User: The target is a MaoC-like domain-containing protein: MSSRRFESAAKLAATEGEELGPGDWFTVSQDVIDRFADATGDRQWIHVDVERAAREAPGGTTIAHGMLTLSLLGTLQPTVYTVGAGRIVNVGANRLRFLNPVPAGARVRSREVVRSAEHSKGGLRVTSEVTVEIEGATRPALVAEIVFLYFDGAGT

The starting design is a 68-residue minibinder: SLEAFYEIKEEALEDLAEEAEEQGFSEEEIEEKVAKAEAFIEKFIEENGENLNAVNDYAAYVIWVLLQ

How does it sit?

Model: Its third helix supplies most contacts, with Asp57 at the target's His47 and Tyr61 against the target loop around Pro58. From the second helix, Phe44 rests on target Gln44 and Trp45. All structures and changes in binding here are computed rather than measured.

User: What do F44N and Y61V do to those aromatic contacts?

Model: Predicted binding is far weaker, and the mutant has no reliable placement. Losing two large rings probably removes too much packing, though their shares are unknown.

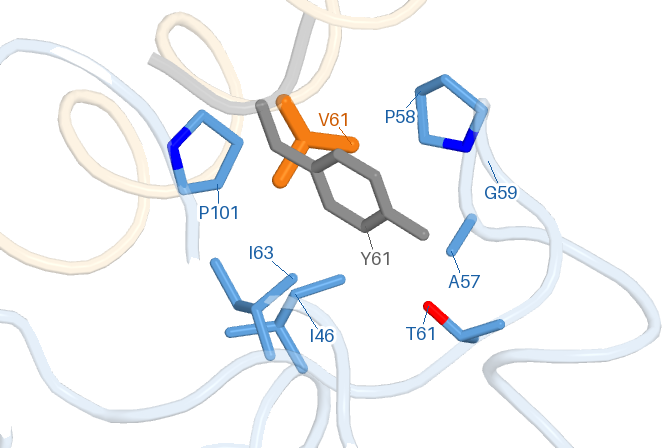
Y61V near target Ile46, Pro58 and Pro101, with the old side chain gray, the new orange and target residues blue. These views use one predicted model apiece and draw its polar contacts as dashes; the text goes by what most predictions agree on, which may be fewer bonds.

User: What about F40M? Binder Phe40 makes no lasting target contact.

Model: It is predicted to improve binding. Met40 reaches target Pro58, perhaps because a flexible chain fits where a rigid ring cannot. This mutant becomes the parent, the design that substitutions build on until one betters it.

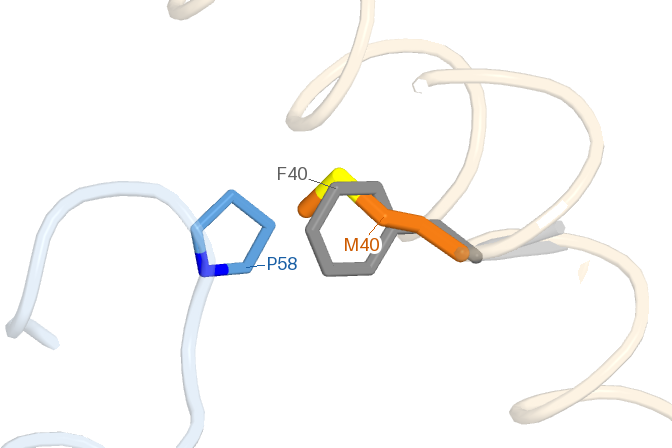
F40M beside target Pro58.

User: And A60H with W64I? Binder Ala60 grazes target Pro101, while Trp64 covers that proline and target Pro103.

Model: The pair is predicted to impair binding. His60 meets target Phe98 and hydrogen-bonds to its backbone, while Ile64 touches target Asn100 and Pro101. Burying a polar ring may cost more than the bond repays, but either substitution could be responsible.

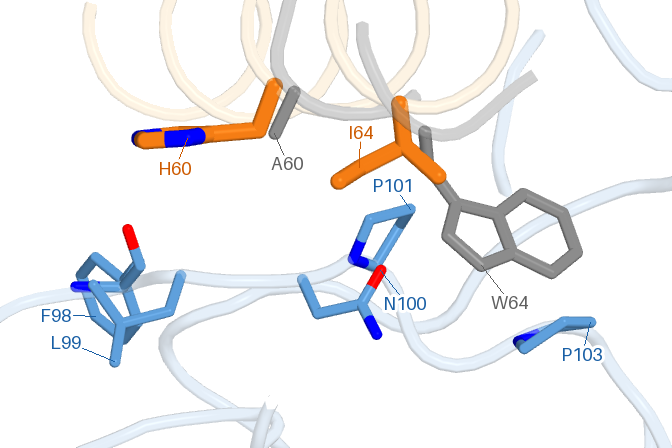
A60H and W64I near target Phe98, Asn100 and Pro101.

User: Y61W? The tyrosine nestles among target Ile46, Pro58 and Ile63, hydrogen-bonding to target Gly59 and Thr61.

Model: Predicted binding is weaker. Trp61 still packs against the loop but loses those hydrogen bonds, suggesting that bulk cannot replace the hydroxyl.

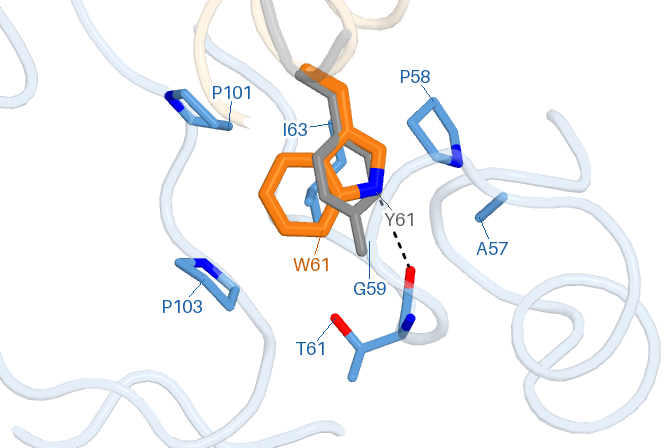
Y61W among target Pro58, Gly59 and Thr61.

User: E47R with N48D? Binder Glu47 skims target Arg52, and Asn48 touches target Gln44 and hydrogen-bonds to target Trp45.

Model: Predicted binding is about the same, so neither is kept. Asp48 bonds to target Gln44 and Trp45 and forms a salt bridge with target Arg52, but binder Asn51 loses its hydrogen bond to target Asp42. Gains and losses may cancel.

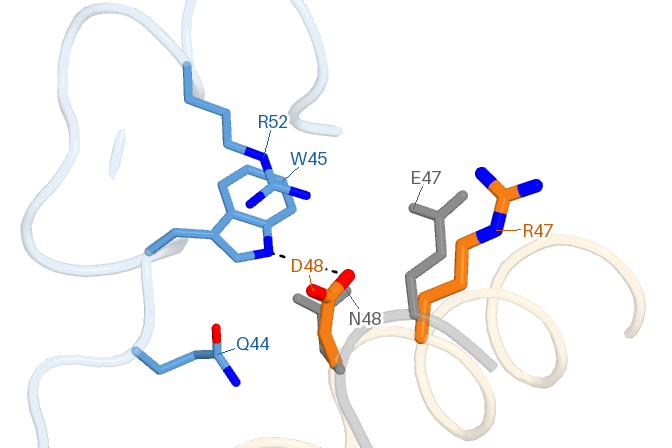
E47R and N48D near target Gln44, Trp45 and Arg52.

User: How about N53I with D57S? Binder Asn53 brushes target Asp42, while Asp57 hydrogen-bonds to the target's His47 and Gly66 backbone.

Model: They are predicted to diminish binding sharply. Ile53 stays marginal, Ser57 loses both bonds, and the binder's Asn51 bond also goes. Serine is probably too short to replace the carboxylate, although its effect is not isolated.

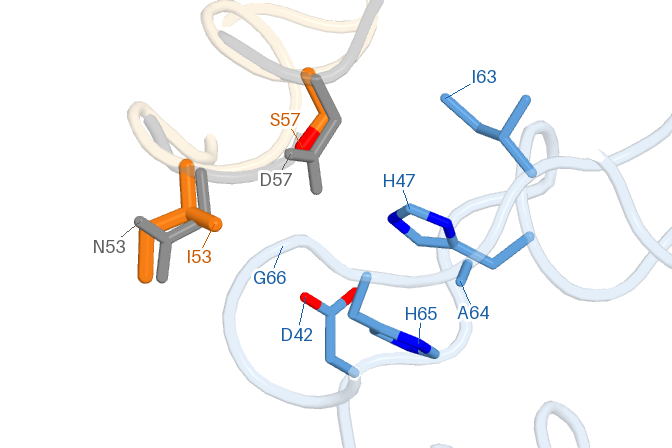
N53I and D57S near target Asp42, His47 and Gly66.

User: M40Y with F44D? The methionine lies on target Pro58, the phenylalanine on target Gln44 and Trp45.

Model: Predicted binding is much weaker, with no dependable bound arrangement. A charged aspartate likely suits the tryptophan surface poorly, and binder Tyr40 may add crowding.

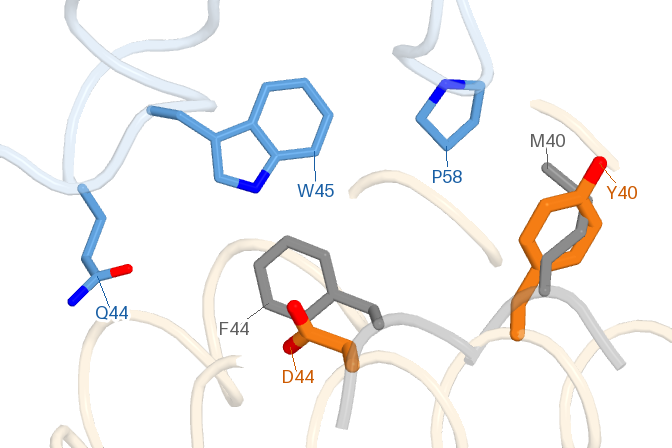
M40Y and F44D with target Gln44, Trp45 and Pro58.

User: E19W with W64F? Binder Glu19 forms a salt bridge with target Arg139, and Trp64 spans target Pro101 and Pro103.

Model: Predicted binding hardly moves, and the parent stays. Trp19 lies against target Leu99 and Arg139, while Phe64 keeps only target Pro101. New packing may offset what is lost.

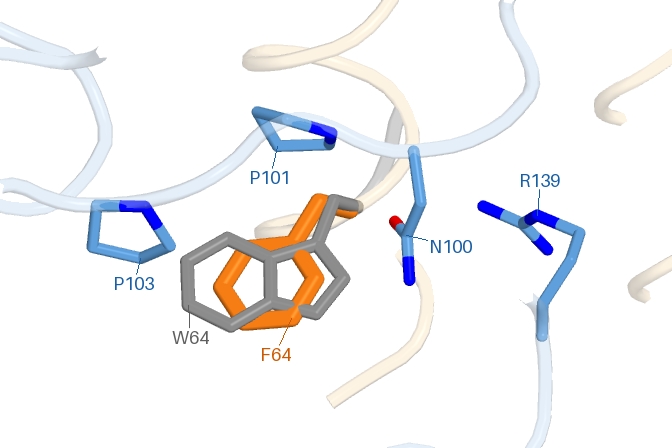
W64F near target Pro101 and Pro103.

User: What of E47Q, at the fringe of target Arg52?

Model: Predicted binding is essentially unchanged. Gln47 holds no target contact, so the charge here seems to matter little.

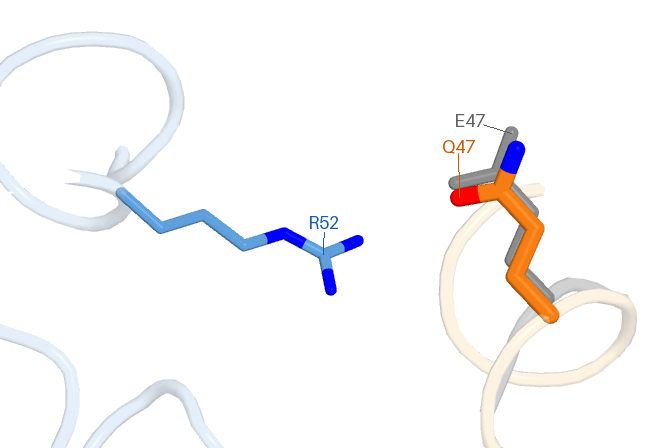
E47Q near target Arg52.

User: And E47D at that fringe, with N51Y replacing the asparagine bonded to target Asp42?

Model: This mutant is predicted to impair binding severely and cannot be placed with confidence. A bulky ring may not fit where the binder's loop makes a short polar link.

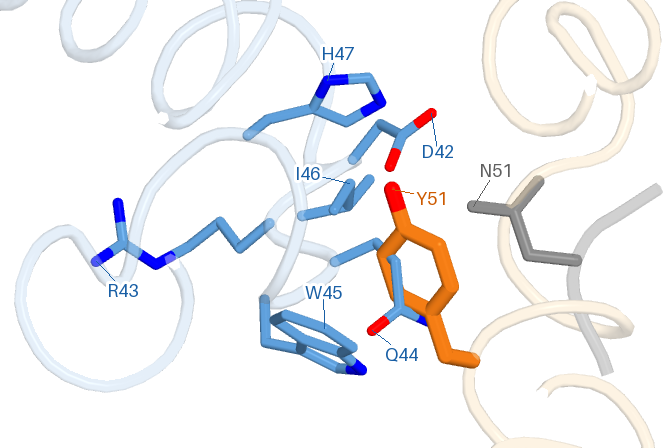
N51Y, overlaid on the parent's pose, near target Asp42, Arg43 and Gln44.

User: N56A with Y58I? Binder Asn56 just reaches target Phe98, and Tyr58 leans on target Ile46 and Pro58.

Model: Predicted binding is far weaker. Ala56 makes no stable contact, Ile58 keeps only target Ile46, and several contacts elsewhere disappear. The branched chain may fail to span the surface the ring covers.

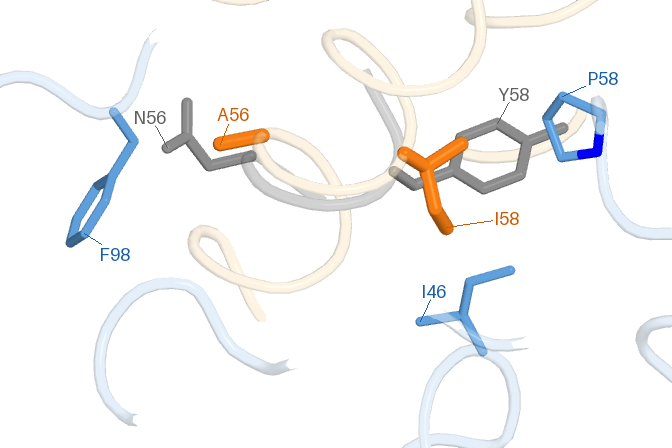
N56A and Y58I near target Ile46, Pro58 and Phe98.

User: What if that same tyrosine changes alone, as Y58M?

Model: That is predicted to diminish binding. Met58 touches target Trp45, Ile46 and Pro58, but binder Tyr61 stops packing against target Thr61. A rigid ring may support its neighbor better.

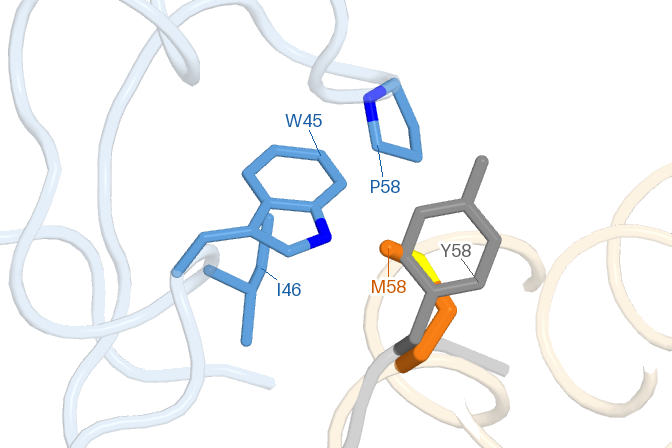
Y58M against target Trp45, Ile46 and Pro58.

User: E47D by itself, beside target Arg52?

Model: Predicted binding stays level, and the parent stands. Asp47 has no persistent target contact. This points to N51Y as the likely problem in the earlier pair.

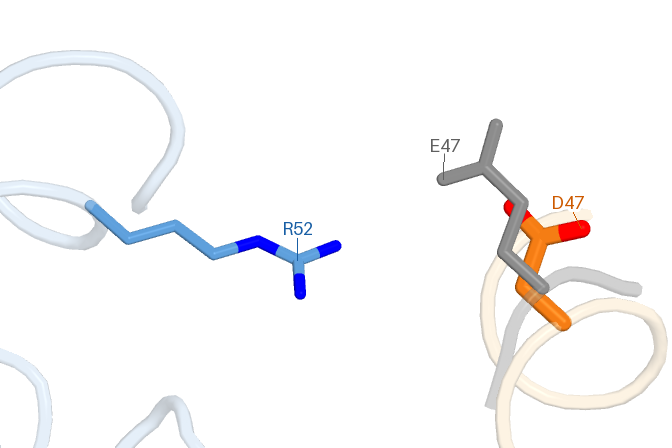
E47D near target Arg52.

User: E19R with N48D? The glutamate pairs with target Arg139, and the asparagine meets target Gln44 and Trp45.

Model: Together they are predicted to boost binding, and both enter the parent. Asp48 again bonds to target Gln44 and Trp45 and pairs with target Arg52, while the binder's Asn51 bond is lost. Arg19 packs against target Arg139 despite their like charges. The new salt bridge may help, but it also appears alongside E47R without benefit, so the contacts leave the gain partly unexplained.

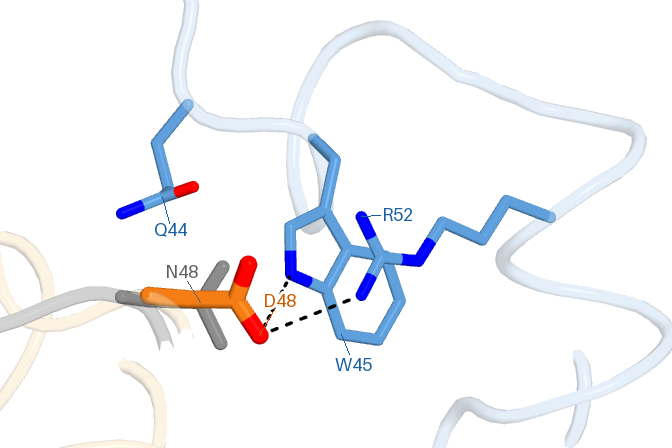
N48D with target Gln44, Trp45 and Arg52.

User: Y61S, at the tyrosine bonded to target Gly59 and Thr61?

Model: Predicted binding is weaker. Ser61 retains only target Pro58 and Pro101. Its hydroxyl presumably cannot reach the tyrosine's partners.

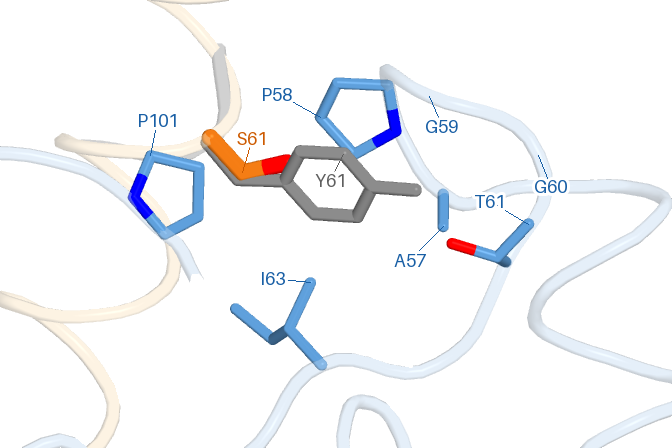
Y61S near target Pro58, Gly59, Thr61 and Pro101.

User: V65S? The valine rests on target Pro58.

Model: Little changes in predicted binding, so valine stays. Ser65 touches the same proline, suggesting that this contact need not be hydrophobic.

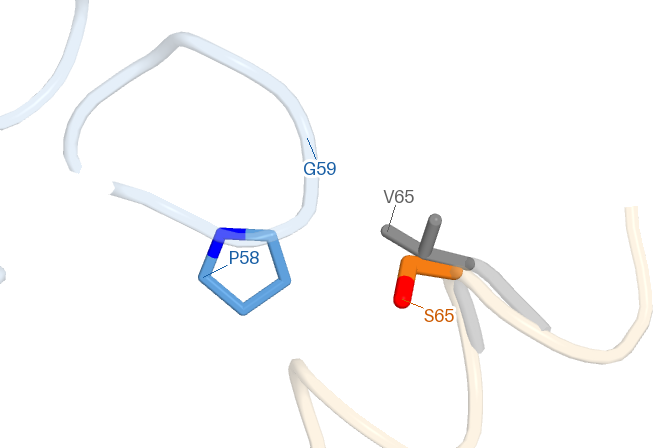
V65S beside target Pro58 and Gly59.

User: A60I, where the alanine scarcely meets target Pro101?

Model: Predicted binding is stronger, and the substitution joins the parent. Ile60 packs against target Phe98 and Asn100, probably filling space that alanine leaves empty, although binder Trp64 loses target Pro103.

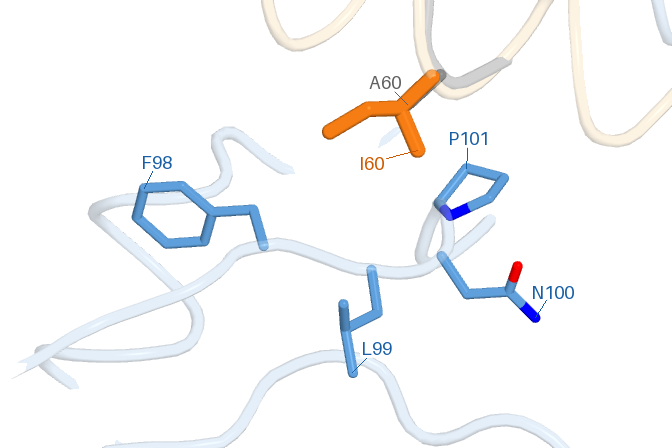
A60I against target Phe98 and Asn100.

User: F5A with W64A? Binder Phe5 has no regular target contact, and Trp64 now lies on target Pro101 alone.

Model: The pair is predicted to improve binding and is carried forward. Ala5 stays off the interface, Ala64 still touches the proline, and binder Asp48 trades a backbone hydrogen bond for packing at target Gln44. These contacts do not explain the gain.

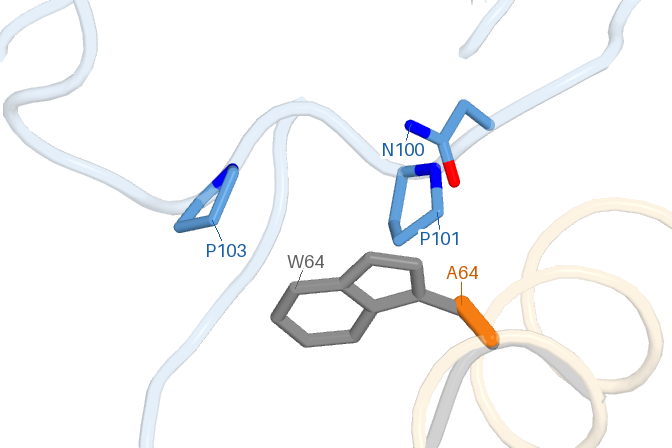
W64A near target Pro101 and Pro103.

User: I60Y, replacing the isoleucine on target Phe98 and Asn100?

Model: It is predicted to impair binding. Tyr60 only brushes target Phe98, Leu99 and Pro101, perhaps being too large to settle there.

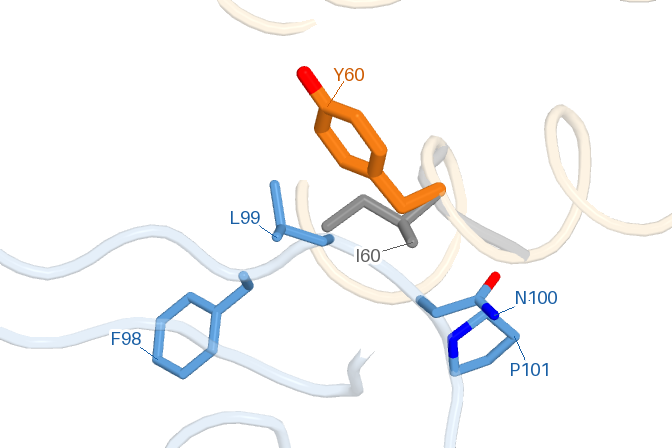
I60Y near target Phe98, Leu99 and Pro101.

User: Which design is best overall?

Model: The one carrying F5A, E19R, F40M, N48D, A60I and W64A, whose predicted binding is far stronger than the starting design's: SLEAAYEIKEEALEDLAERAEEQGFSEEEIEEKVAKAEAMIEKFIEEDGENLNAVNDYAIYVIAVLLQ

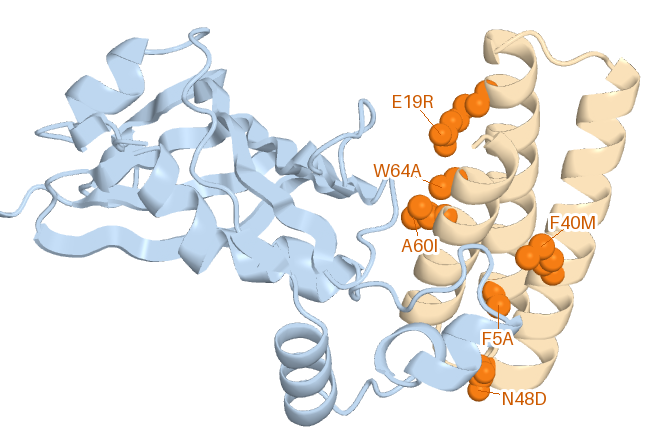
The final complex, with the target pale blue, the binder pale orange and side chains that differ from the start as orange spheres.

User: What does this target want from a binder?

Model: The predictions favor tyrosines at binder positions 58 and 61, packed against target Ile46 and Pro58, with the latter hydrogen-bonding to the loop. They also favor flexible methionine at 40 and a medium-sized hydrophobic chain, isoleucine, at 60.

Paired substitutions suggest, less directly, keeping binder Phe44 on target Trp45, binder Asp57 at target His47 and binder Asn51 near target Asp42. The binder's Arg19 and Asp48 are favored only as a pair, as are its Ala5 and Ala64. Positions 47 and 65 tolerate the replacements tried.

For predicted binding, avoid replacing either tyrosine, putting small polar residues at 44, shortening Asp57, or introducing bulky rings at 51 or 60.